Reading a nanobody interface on a KTSC domain, one edit at a time

How does a small antibody domain hold a surface that is partly greasy and partly polar? The target here is a KTSC domain-containing protein from Paenibacillus. Its site combines a β-strand running through A32, I33, F34 and S35 with helices that present M56, M59, L68 and M71 beside the polar or charged K60, Q63 and E65. Aromatic residues Y26, Y52 and F72 add flat, bulky surfaces. A binder must cover the nonpolar patches, give the polar groups partners, and find something to pair with the strand's backbone.

Target sequence: MLVPVESKQIAFCSYNEDEASLYLYYHTGDVAIFSSIGKTDYQTVIDSPNRYDTLMSLMKKCQSEEQLHSMFPGYEQK

The binder is a nanobody, a single antibody domain that reaches its target mainly through three loops, CDR1, CDR2 and CDR3. Residues are counted straight along each chain shown, not by an antibody numbering scheme.

Starting binder sequence: QVQLQESGGGLVQAGGSLRLSCAASGSSLDIYNVGWYRQAPGKEREQVAGITIGGSTRYADSVKGRFTISRDNDTVYLQMNSLKPEDTAVYYCAAVLATKRPPPPGSEYWGQGTQVTVSS

Folding the sequences together gives this model.
């Protein structure tokens, strides 16, 4: 079930209750996936008057130094 | 499509400072985790610093205490102080959508690089 976010960056979001996963669909065509998201947190996003800001707040809490370590675990040639 | 542009590179004497900037066209950087990387001639590219959308940071041991990564909504900066000749390299910024899972290979966006040269 795709829910519009109405922002320049994110077009839609969806939630998979069985996985406890939040899916973000960007206007670029990219998809981001956040696990361990409770249904209550998702409902707060849906009910928000500014879904983008609420999503960003949720996503920021899920990001730590661990994501930076695994972001580029080595290096890549251009 | 996101395009990254580095700026602020150049020639500086040892002990000097430079501030690099990384900006995106076509989108803001506020949804991306961003890293600075460098590659010297004959060496492998290495991560110098990284910053999450929430402001958490990571630094290579070789630059801790000398370099500071920071961000606002549209731009990511690398303040480089107490520069040494071994800091000479092409510096790249790279951006990956913030996500809980590891990003797929090749999903990162890279800038073209900016040369930093530190003379003794």
């Amino acid at each position: 079930m795709l829910v519009p976010v109405e922002s320049k960056q994110i077009a839609f979001c969806s939630y998979n209750e069985d996985e406890a996963s939040l899916y973000l669909y960007y206007h670029t065509g990219d998809v981001a996936i956040f696990s361990s998201i409770g249904k209550t947190d998702y409902q707060t996003v849906i009910d928000s008057p500014n879904r983008y800001d609420t999503l960003m707040s949720l996503m920021k809490k899920c990001q730590s130094e661990e994501q930076l370590h695994s972001m580029f675990p080595g290096y890549e040639q251009k | 499509q996101v395009q990254l542009q580095e700026s602020g590179g150049g020639l500086v004497q040892a002990g000097g400072s430079l501030r690099l900037s990384c900006a995106a066209s076509g989108s803001s950087l506020d949804i991306y985790n961003v890293g600075w990387y460098r590659q010297a001639p004959g060496k492998e590219r290495e991560q110098v610093a990284g910053i999450t959308i929430g402001g958490s940071t990571r630094y290579a041991d070789s630059v801790k205490g000398r370099f500071t990564i920071s961000r606002d909504n549209d731009t990511v900066y690398l303040q480089m102080n107490s520069l040494k000749p071994e800091d000479t390299a092409v510096y790249y910024c790279a951006a990956v959508l913030a996500t809980k899972r590891p990003p797929p290979p090749g999903s990162e966006y890279w800038g073209q690089g900016t040369q930093v040269t530190v003379s003794s």

The structures are computed models, and whether an edit strengthens, weakens or leaves binding alone is also a computed judgement, not a laboratory measurement. Each mutant below is compared with the working design, the best binder found up to that point.

Categorise R58T, an edit in CDR2 of the starting design: affinity-enhancing, affinity-reducing, or affinity-neutral? Affinity-neutral, by prediction, so the working design keeps R58. The arginine forms a salt bridge with the target's E65, hydrogen-bonds to H69 and lies against L68. T58 keeps only the L68 contact, and nearby A98 and T99 each lose a contact with Q63. That is a lot to lose for no predicted change. Perhaps the charged pair costs about as much to strip of water as it returns.

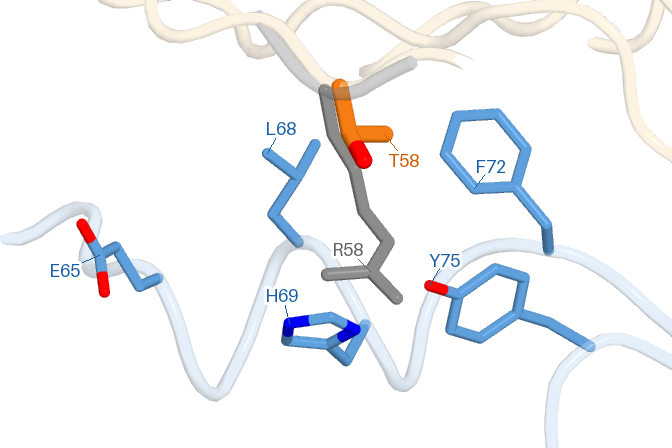
Close-up of R58T, with the old side chain gray, the new one orange and the target's residues blue, including E65, L68 and H69. Dashes in these pictures mark polar contacts in a single prediction; the text counts only contacts that most of the models share.

Say we engineer I31V+T99S into the binder, one edit in CDR1 and one in CDR3. Gain, loss, or no real change in predicted binding? Gain, and both edits enter the working design. Each trims a little carbon from a side chain. V31 still packs against the target's Q9, Y26 and Y52, as I31 does. S99 still touches A32, its side chain still hydrogen-bonds to the backbone of I33, and its own backbone still bonds to Q63. The contacts therefore don't explain the gain, and the pair can't be split to say which edit matters.

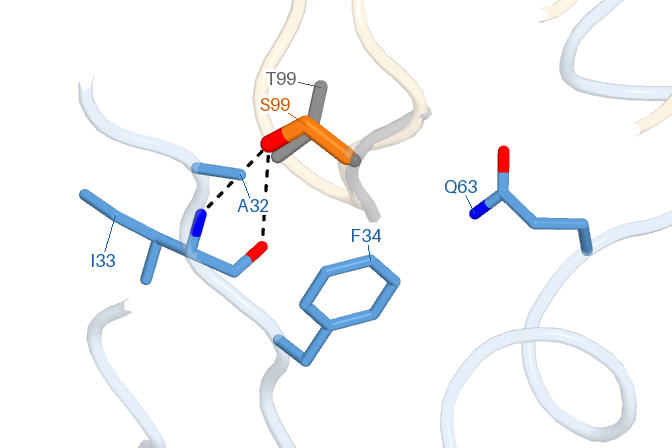
Close-up of T99S, with the target's A32, I33, F34 and Q63.

Claim: the I53Q mutant, changed in CDR2, is predicted to bind the target about as well as the working design. True or false? False; the mutant is predicted to bind far worse, and I53 stays. The isoleucine sits on the target's M59, K60 and Q63, while the model can't settle on a position for Q53. The likely reason is that this spot takes a compact, branched, nonpolar side chain, and glutamine is long and polar.

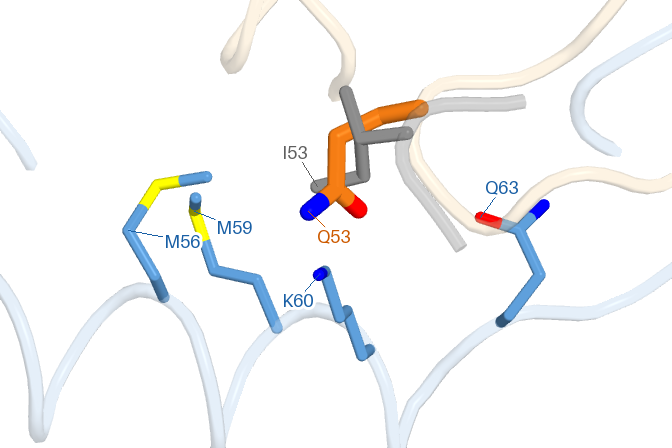
Close-up of I53Q, with the target's M56, M59, K60 and Q63.

Categorise P104L, in CDR3: affinity-enhancing, affinity-reducing, or affinity-neutral? Affinity-enhancing, by prediction, and L104 is carried forward. The contacts give no reason. Neither the proline nor the leucine holds a steady contact with the target here, and K100 even loses its side-chain hydrogen bond to the backbone of C62. The effect may come from how the loop itself behaves, but that is a guess.

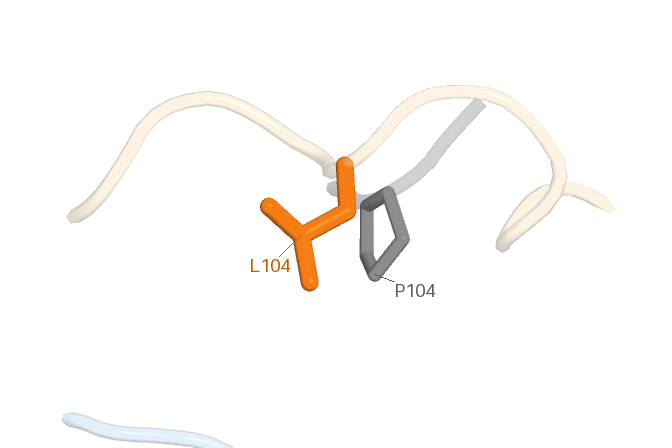
Close-up of P104L, where no target residue is close enough to be drawn.

Say we engineer K100F into CDR3. Gain, loss, or no real change? A large predicted loss, so the lysine stays. F100 looks respectable on paper: its backbone still pairs with that of the target's I33, and its ring packs on F34, S35 and C62, one residue more than lysine reaches. Around it, A98 and S99 lose their contacts with Q63, though S99 picks up Q67 and W110 picks up Y75. What phenylalanine can't replace is lysine's positive charge and its ability to hydrogen-bond, which may be what this polar stretch of strand calls for.

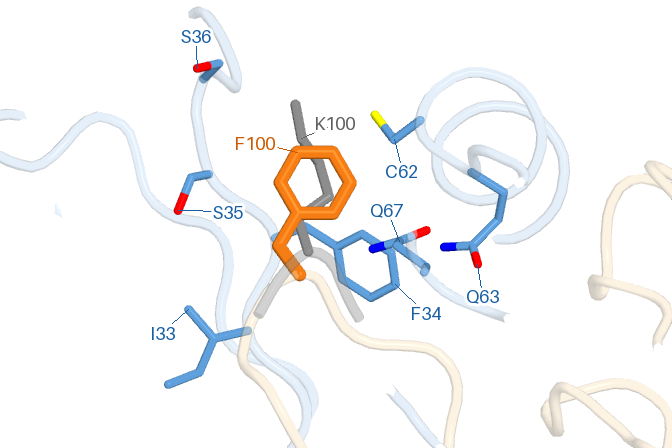
Close-up of K100F, with target residues including I33, F34, S35, C62 and Q63.

Claim: the G50N mutant, altered in CDR2, is predicted to bind about as well as the working design. True or false? False; it is predicted to bind worse, and G50 is retained. The glycine only grazes the target's L68. N50 makes real contact with M71 and F72, and S99 gains a backbone hydrogen bond to Q67. In exchange, S56 comes away from S64 and R58 from E65. The added bulk probably disturbs a close fit that glycine allows.

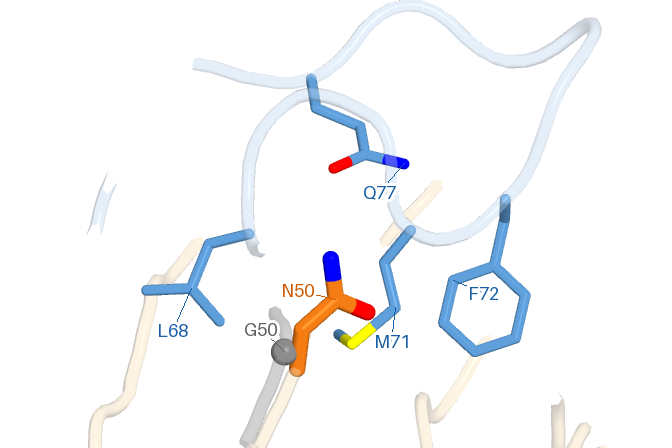
Close-up of G50N, with the target's L68, M71, F72 and Q77.

Categorise G50D+L97I, one edit in CDR2 and one in CDR3: affinity-enhancing, affinity-reducing, or affinity-neutral? Affinity-reducing, by prediction, and neither edit is kept. D50 now packs on the target's F72, while I97 holds Y26 and D30 but gives up the contact with A32 that L97 makes. The whole binder shifts on the surface: N33 loses its hydrogen bond to Q63, and S56 and R58 again lose S64 and E65. Bulk at position 50 may be to blame once more, but the share owed to L97I can't be separated.

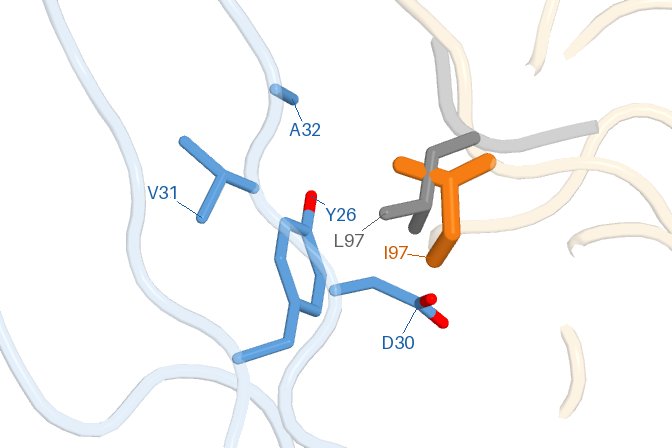
Close-up of L97I, with the target's Y26, D30, V31 and A32.

Say we engineer R101G into CDR3. Gain, loss, or no real change? Gain, by prediction, and G101 joins the working design. R101 lies against the target's I33, whereas G101 scarcely meets the surface. The neighbouring K100 benefits: its backbone now pairs with S35 as well as I33, and its side chain hydrogen-bonds to the backbone of S36. S56 and A98 lose minor contacts with S64 and Q63. Removing a large charged side chain probably lets the loop lie closer to the strand.

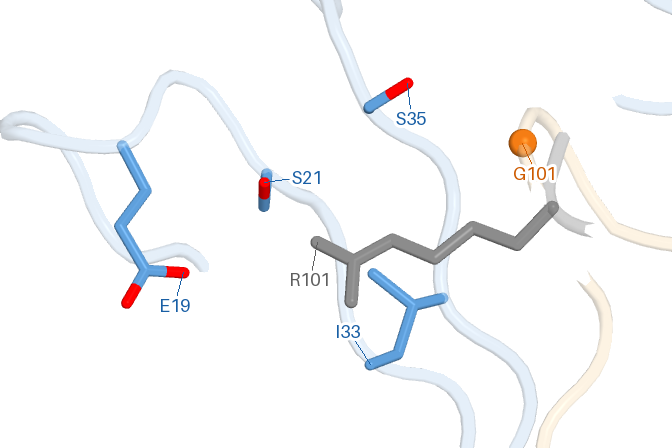
Close-up of R101G, with the target's E19, S21, I33 and S35.

Claim: the D30F+V96E mutant, with edits in CDR1 and CDR3, is predicted to bind about as well as the working design. True or false? False; the predicted binding is far worse, and both original residues remain. D30 hydrogen-bonds to the target's Q9 and Y52. F30 swaps those bonds for packing on Y52 and M56. E96 still touches M71, as V96 does, but sets a negative charge against a nonpolar side chain. Lost hydrogen bonds and a misplaced charge are both plausible causes, and this mutant can't rank them.

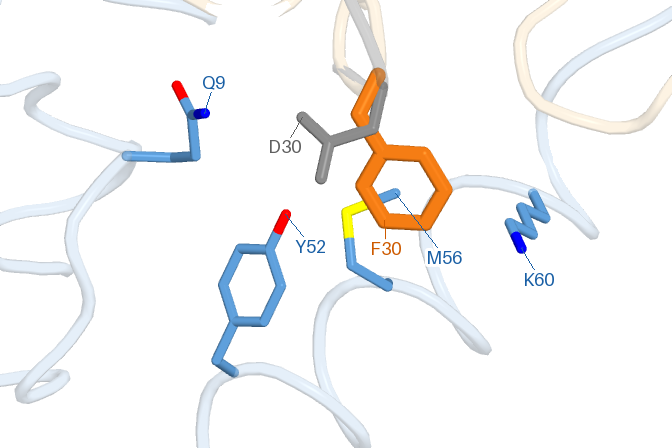
Close-up of D30F, with the target's Q9, Y52, M56 and K60.

Categorise G54A+S56D+E108Q, two edits in CDR2 and one in CDR3: affinity-enhancing, affinity-reducing, or affinity-neutral? Affinity-enhancing, by prediction, and all three are carried forward. A54 packs on the target's K60 and Q63, where G54 hardly reaches K60. D56 settles against S64, where S56 only brushes L68. Q108 gives up E108's packing on Y75, but it also removes a negative charge that lies near the target's E76 in the starting model. Each change has something plausible in its favor, yet only the trio is tested.

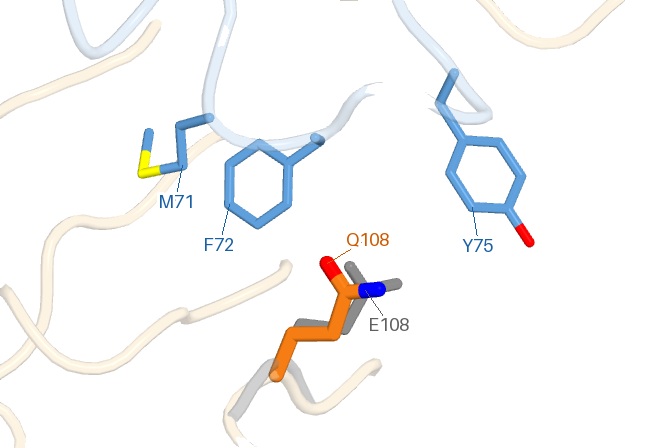
Close-up of E108Q, with the target's M71, F72 and Y75.

Say we engineer N33Y into CDR1. Gain, loss, or no real change? A large predicted loss, so N33 stays. The asparagine hydrogen-bonds to the target's Q63 and packs on M71. Y33 gives up both and leans on F72 instead, a residue that Y37 then no longer touches. Q47 also loses its side-chain hydrogen bond to the backbone of L68, and T52's new bond to Q63 doesn't make up the difference. Tyrosine is probably too large for a place where a small polar side chain fits.

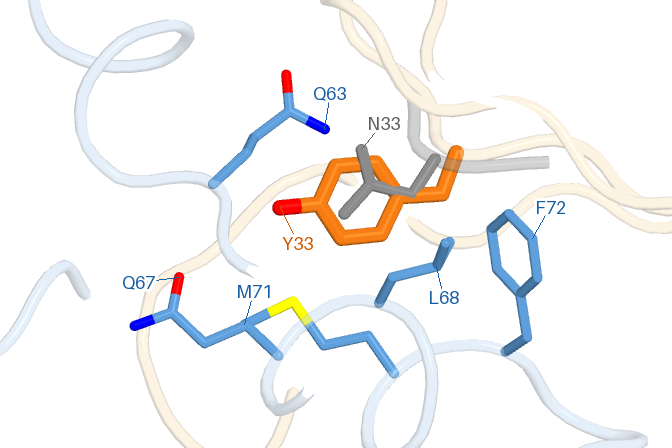
Close-up of N33Y, with target residues including Q63, L68, M71 and F72.

Claim: the A98Y mutant, changed in CDR3, is predicted to bind about as well as the working design. True or false? False; it is predicted to bind worse, and A98 is kept. The alanine only skims the target's A32, F34 and Q63. Y98 does far more: it packs on F34, M59, C62 and Q63 and forms several hydrogen bonds, including one to E66. Elsewhere, V31 leaves Q9, T52 leaves L68, and Q47 loses the backbone of L68. The large ring seems to make its own contacts at its neighbours' expense.

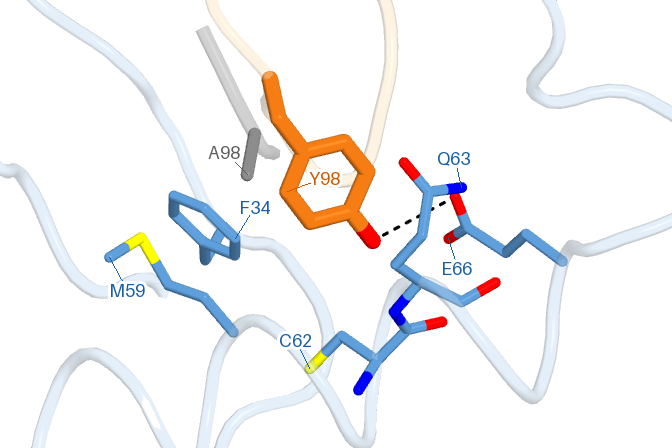
Close-up of A98Y, with the target's F34, M59, C62, Q63 and E66.

Categorise I53L+V96E+G106P, one edit in CDR2 and two in CDR3: affinity-enhancing, affinity-reducing, or affinity-neutral? Strongly affinity-reducing, by prediction, and none is adopted. L53 still packs on M59 and K60 and adds M56, so the greasy contact survives, though in a different shape. E96 keeps M71 but loses F72, again bringing charge to a nonpolar patch. P106 has no steady contact, where G106 barely meets D30. T52 and A54 both lose Q63. The negative charge at position 96 is a reasonable suspect, but blame can't be assigned among the three.

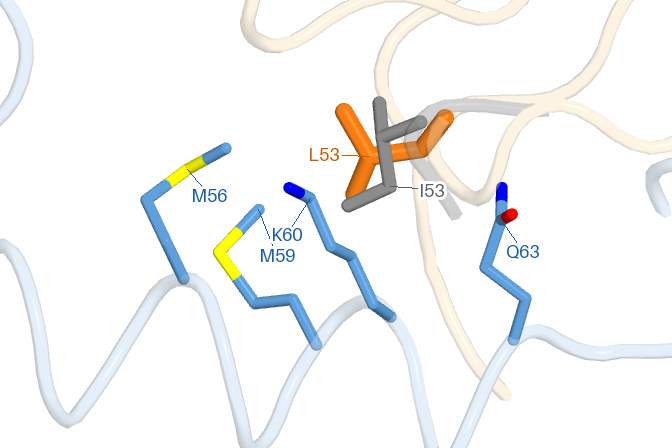
Close-up of I53L, with the target's M56, M59, K60 and Q63.

Say we engineer G50P+A98I, in CDR2 and CDR3. Gain, loss, or no real change? A large predicted loss, and the working design is unchanged. Both new side chains touch more of the target: P50 packs on L68 and F72, and I98 on F34, M59 and Q63. Meanwhile V2 loses T28, A54 loses Q63, and Q47 loses the backbone of L68. Both positions hold very small residues in the working design, so crowding is the likely trouble, though the two edits can't be told apart.

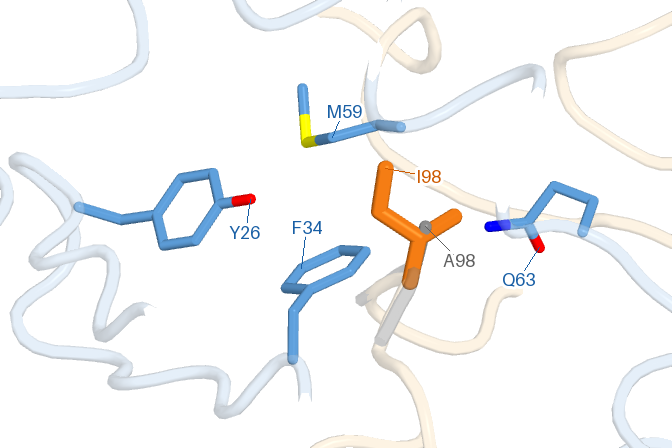
Close-up of A98I, with the target's Y26, F34, M59 and Q63.

Claim: the L97F+K100L mutant, with both edits in CDR3, is predicted to bind about as well as the working design. True or false? False; it is predicted to bind far worse, and L97 and K100 stay. L97 packs on the target's Y26, D30 and A32. K100 pairs with the strand at I33 and S35, and its side chain hydrogen-bonds to the backbones of S35 and S36. In the mutant, the model places neither F97 nor L100 reliably. Leucine can't supply lysine's charge or its side-chain hydrogen bonds, which may explain part of the loss.

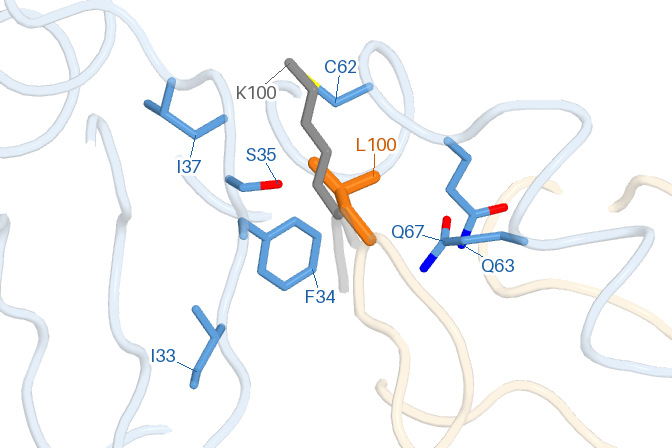
Close-up of K100L, with target residues including I33, F34, S35, C62 and Q63.

Categorise D30N+V31F+I53F, two edits in CDR1 and one in CDR2: affinity-enhancing, affinity-reducing, or affinity-neutral? Strongly affinity-reducing, by prediction, so all three are dropped. F31 spreads over Q9, I10, Y26, Y52, M56 and M59, and F53 adds M56 to the contacts I53 already has. Yet N30 hardly meets Q9 and Y52, to which D30 hydrogen-bonds, N33 trades Q63 for the backbone of M71, and Q47 loses the backbone of L68. Two large rings probably push the polar contacts out of place, but the edits are not tested singly.

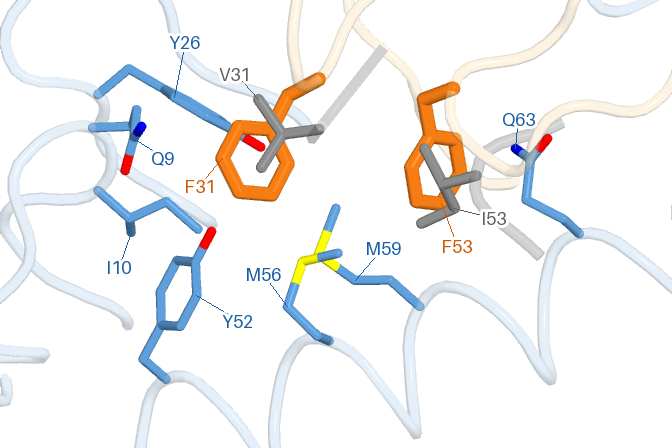
Close-up of V31F and I53F, with target residues including Q9, Y26, Y52, M56 and M59.

Say we engineer T57V+K100H, in CDR2 and CDR3. Gain, loss, or no real change? A large predicted loss, and neither edit is kept. T57 barely meets E65 and L68, and V57 has no steady contact at all. H100 still pairs with the backbone of I33 and hydrogen-bonds through its side chain to the backbones of S35 and C62, but the backbone pairing with S35 is gone. N33 also loses Q63, and Q47 the backbone of L68. Histidine is shorter than lysine and less reliably charged, which may be why it falls short here.

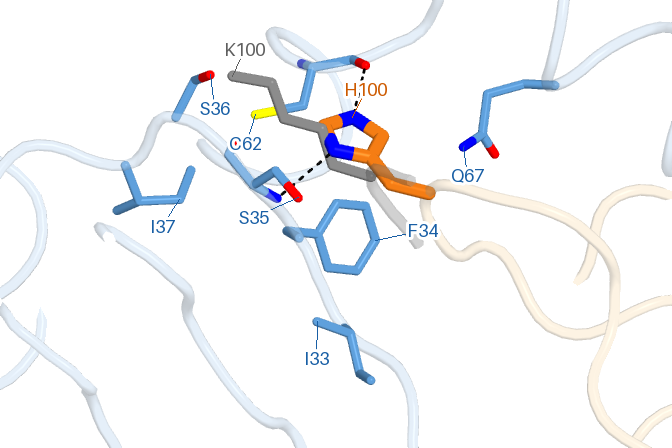
Close-up of K100H, with target residues including I33, F34, S35, S36 and C62.

Claim: the S28F+D56Y+S99E mutant, with one edit in each CDR, is predicted to bind about as well as the working design. True or false? False; the predicted binding is worse, and S28, D56 and S99 remain. F28 packs on the target's K8 and Q9, and Y56 on Q63 and S64, both broader contacts than before. E99 touches A32 but keeps only one of S99's two backbone hydrogen bonds, holding Q63 and losing Q67. R58 also parts from E65, and L104 from the target's V31. Larger side chains may be upsetting a settled fit, but no single edit can be blamed.

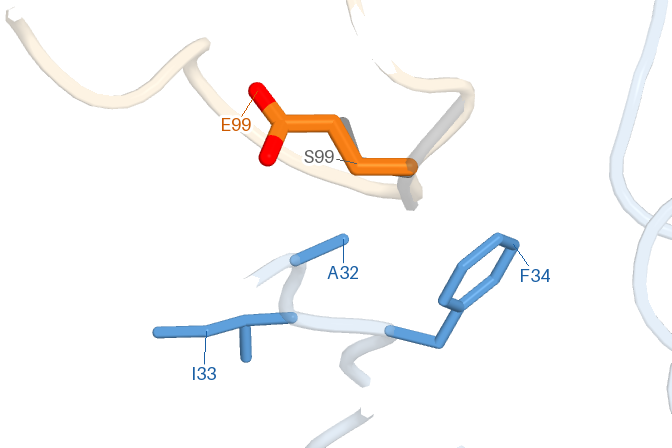
Close-up of S99E, with the target's A32, I33 and F34.

The best design overall is therefore the working design that carries I31V, T99S, P104L, R101G, G54A, S56D and E108Q. It is predicted to bind far better than the starting binder.

Final binder sequence: QVQLQESGGGLVQAGGSLRLSCAASGSSLDVYNVGWYRQAPGKEREQVAGITIAGDTRYADSVKGRFTISRDNDTVYLQMNSLKPEDTAVYYCAAVLASKGPPLPGSQYWGQGTQVTVSS

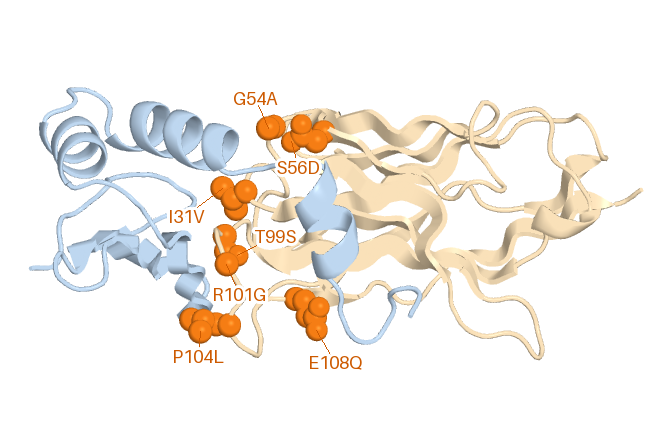
The whole final complex, with the target pale blue, the binder pale orange, and the side chains that differ from the start shown as orange spheres.

What does this target want from a binder? The predictions favor a lysine at position 100, whose backbone pairs with the strand at I33 and S35 while its side chain bonds to the backbones of S35 and S36. Phenylalanine alone is predicted to be far worse there, and leucine and histidine fail in company with other edits. Next to it, G101 is favored over arginine.

On the helices, position 53 favors isoleucine against M59, K60 and Q63. Glutamine fails alone, and leucine and phenylalanine fail in combinations. Position 33 favors asparagine, which reaches Q63 and M71. D30, bonded to Q9 and Y52, looks worth keeping, as do the nonpolar V96 and L97, but the evidence for these three comes only from combined edits.

Small residues matter too. G50 and A98 sit close to the target, and every larger side chain tried at either position accompanies a predicted loss, with G50N and A98Y showing it on their own. L104 is favored over proline, and in the final model it packs on the target's V31 and I33. V31 and S99 arrive together, as do A54, D56 and Q108, so the credit within each group stays open. R58 is more forgiving: in the starting design, threonine serves about as well despite losing the salt bridge to E65.

What to avoid, then, is bulk where the fit is already close, negative charge facing M71, and the assumption that more contacts mean tighter binding. Several mutants touch more of the target and are still predicted to bind worse, often as the bond from Q47 to the backbone of L68 disappears.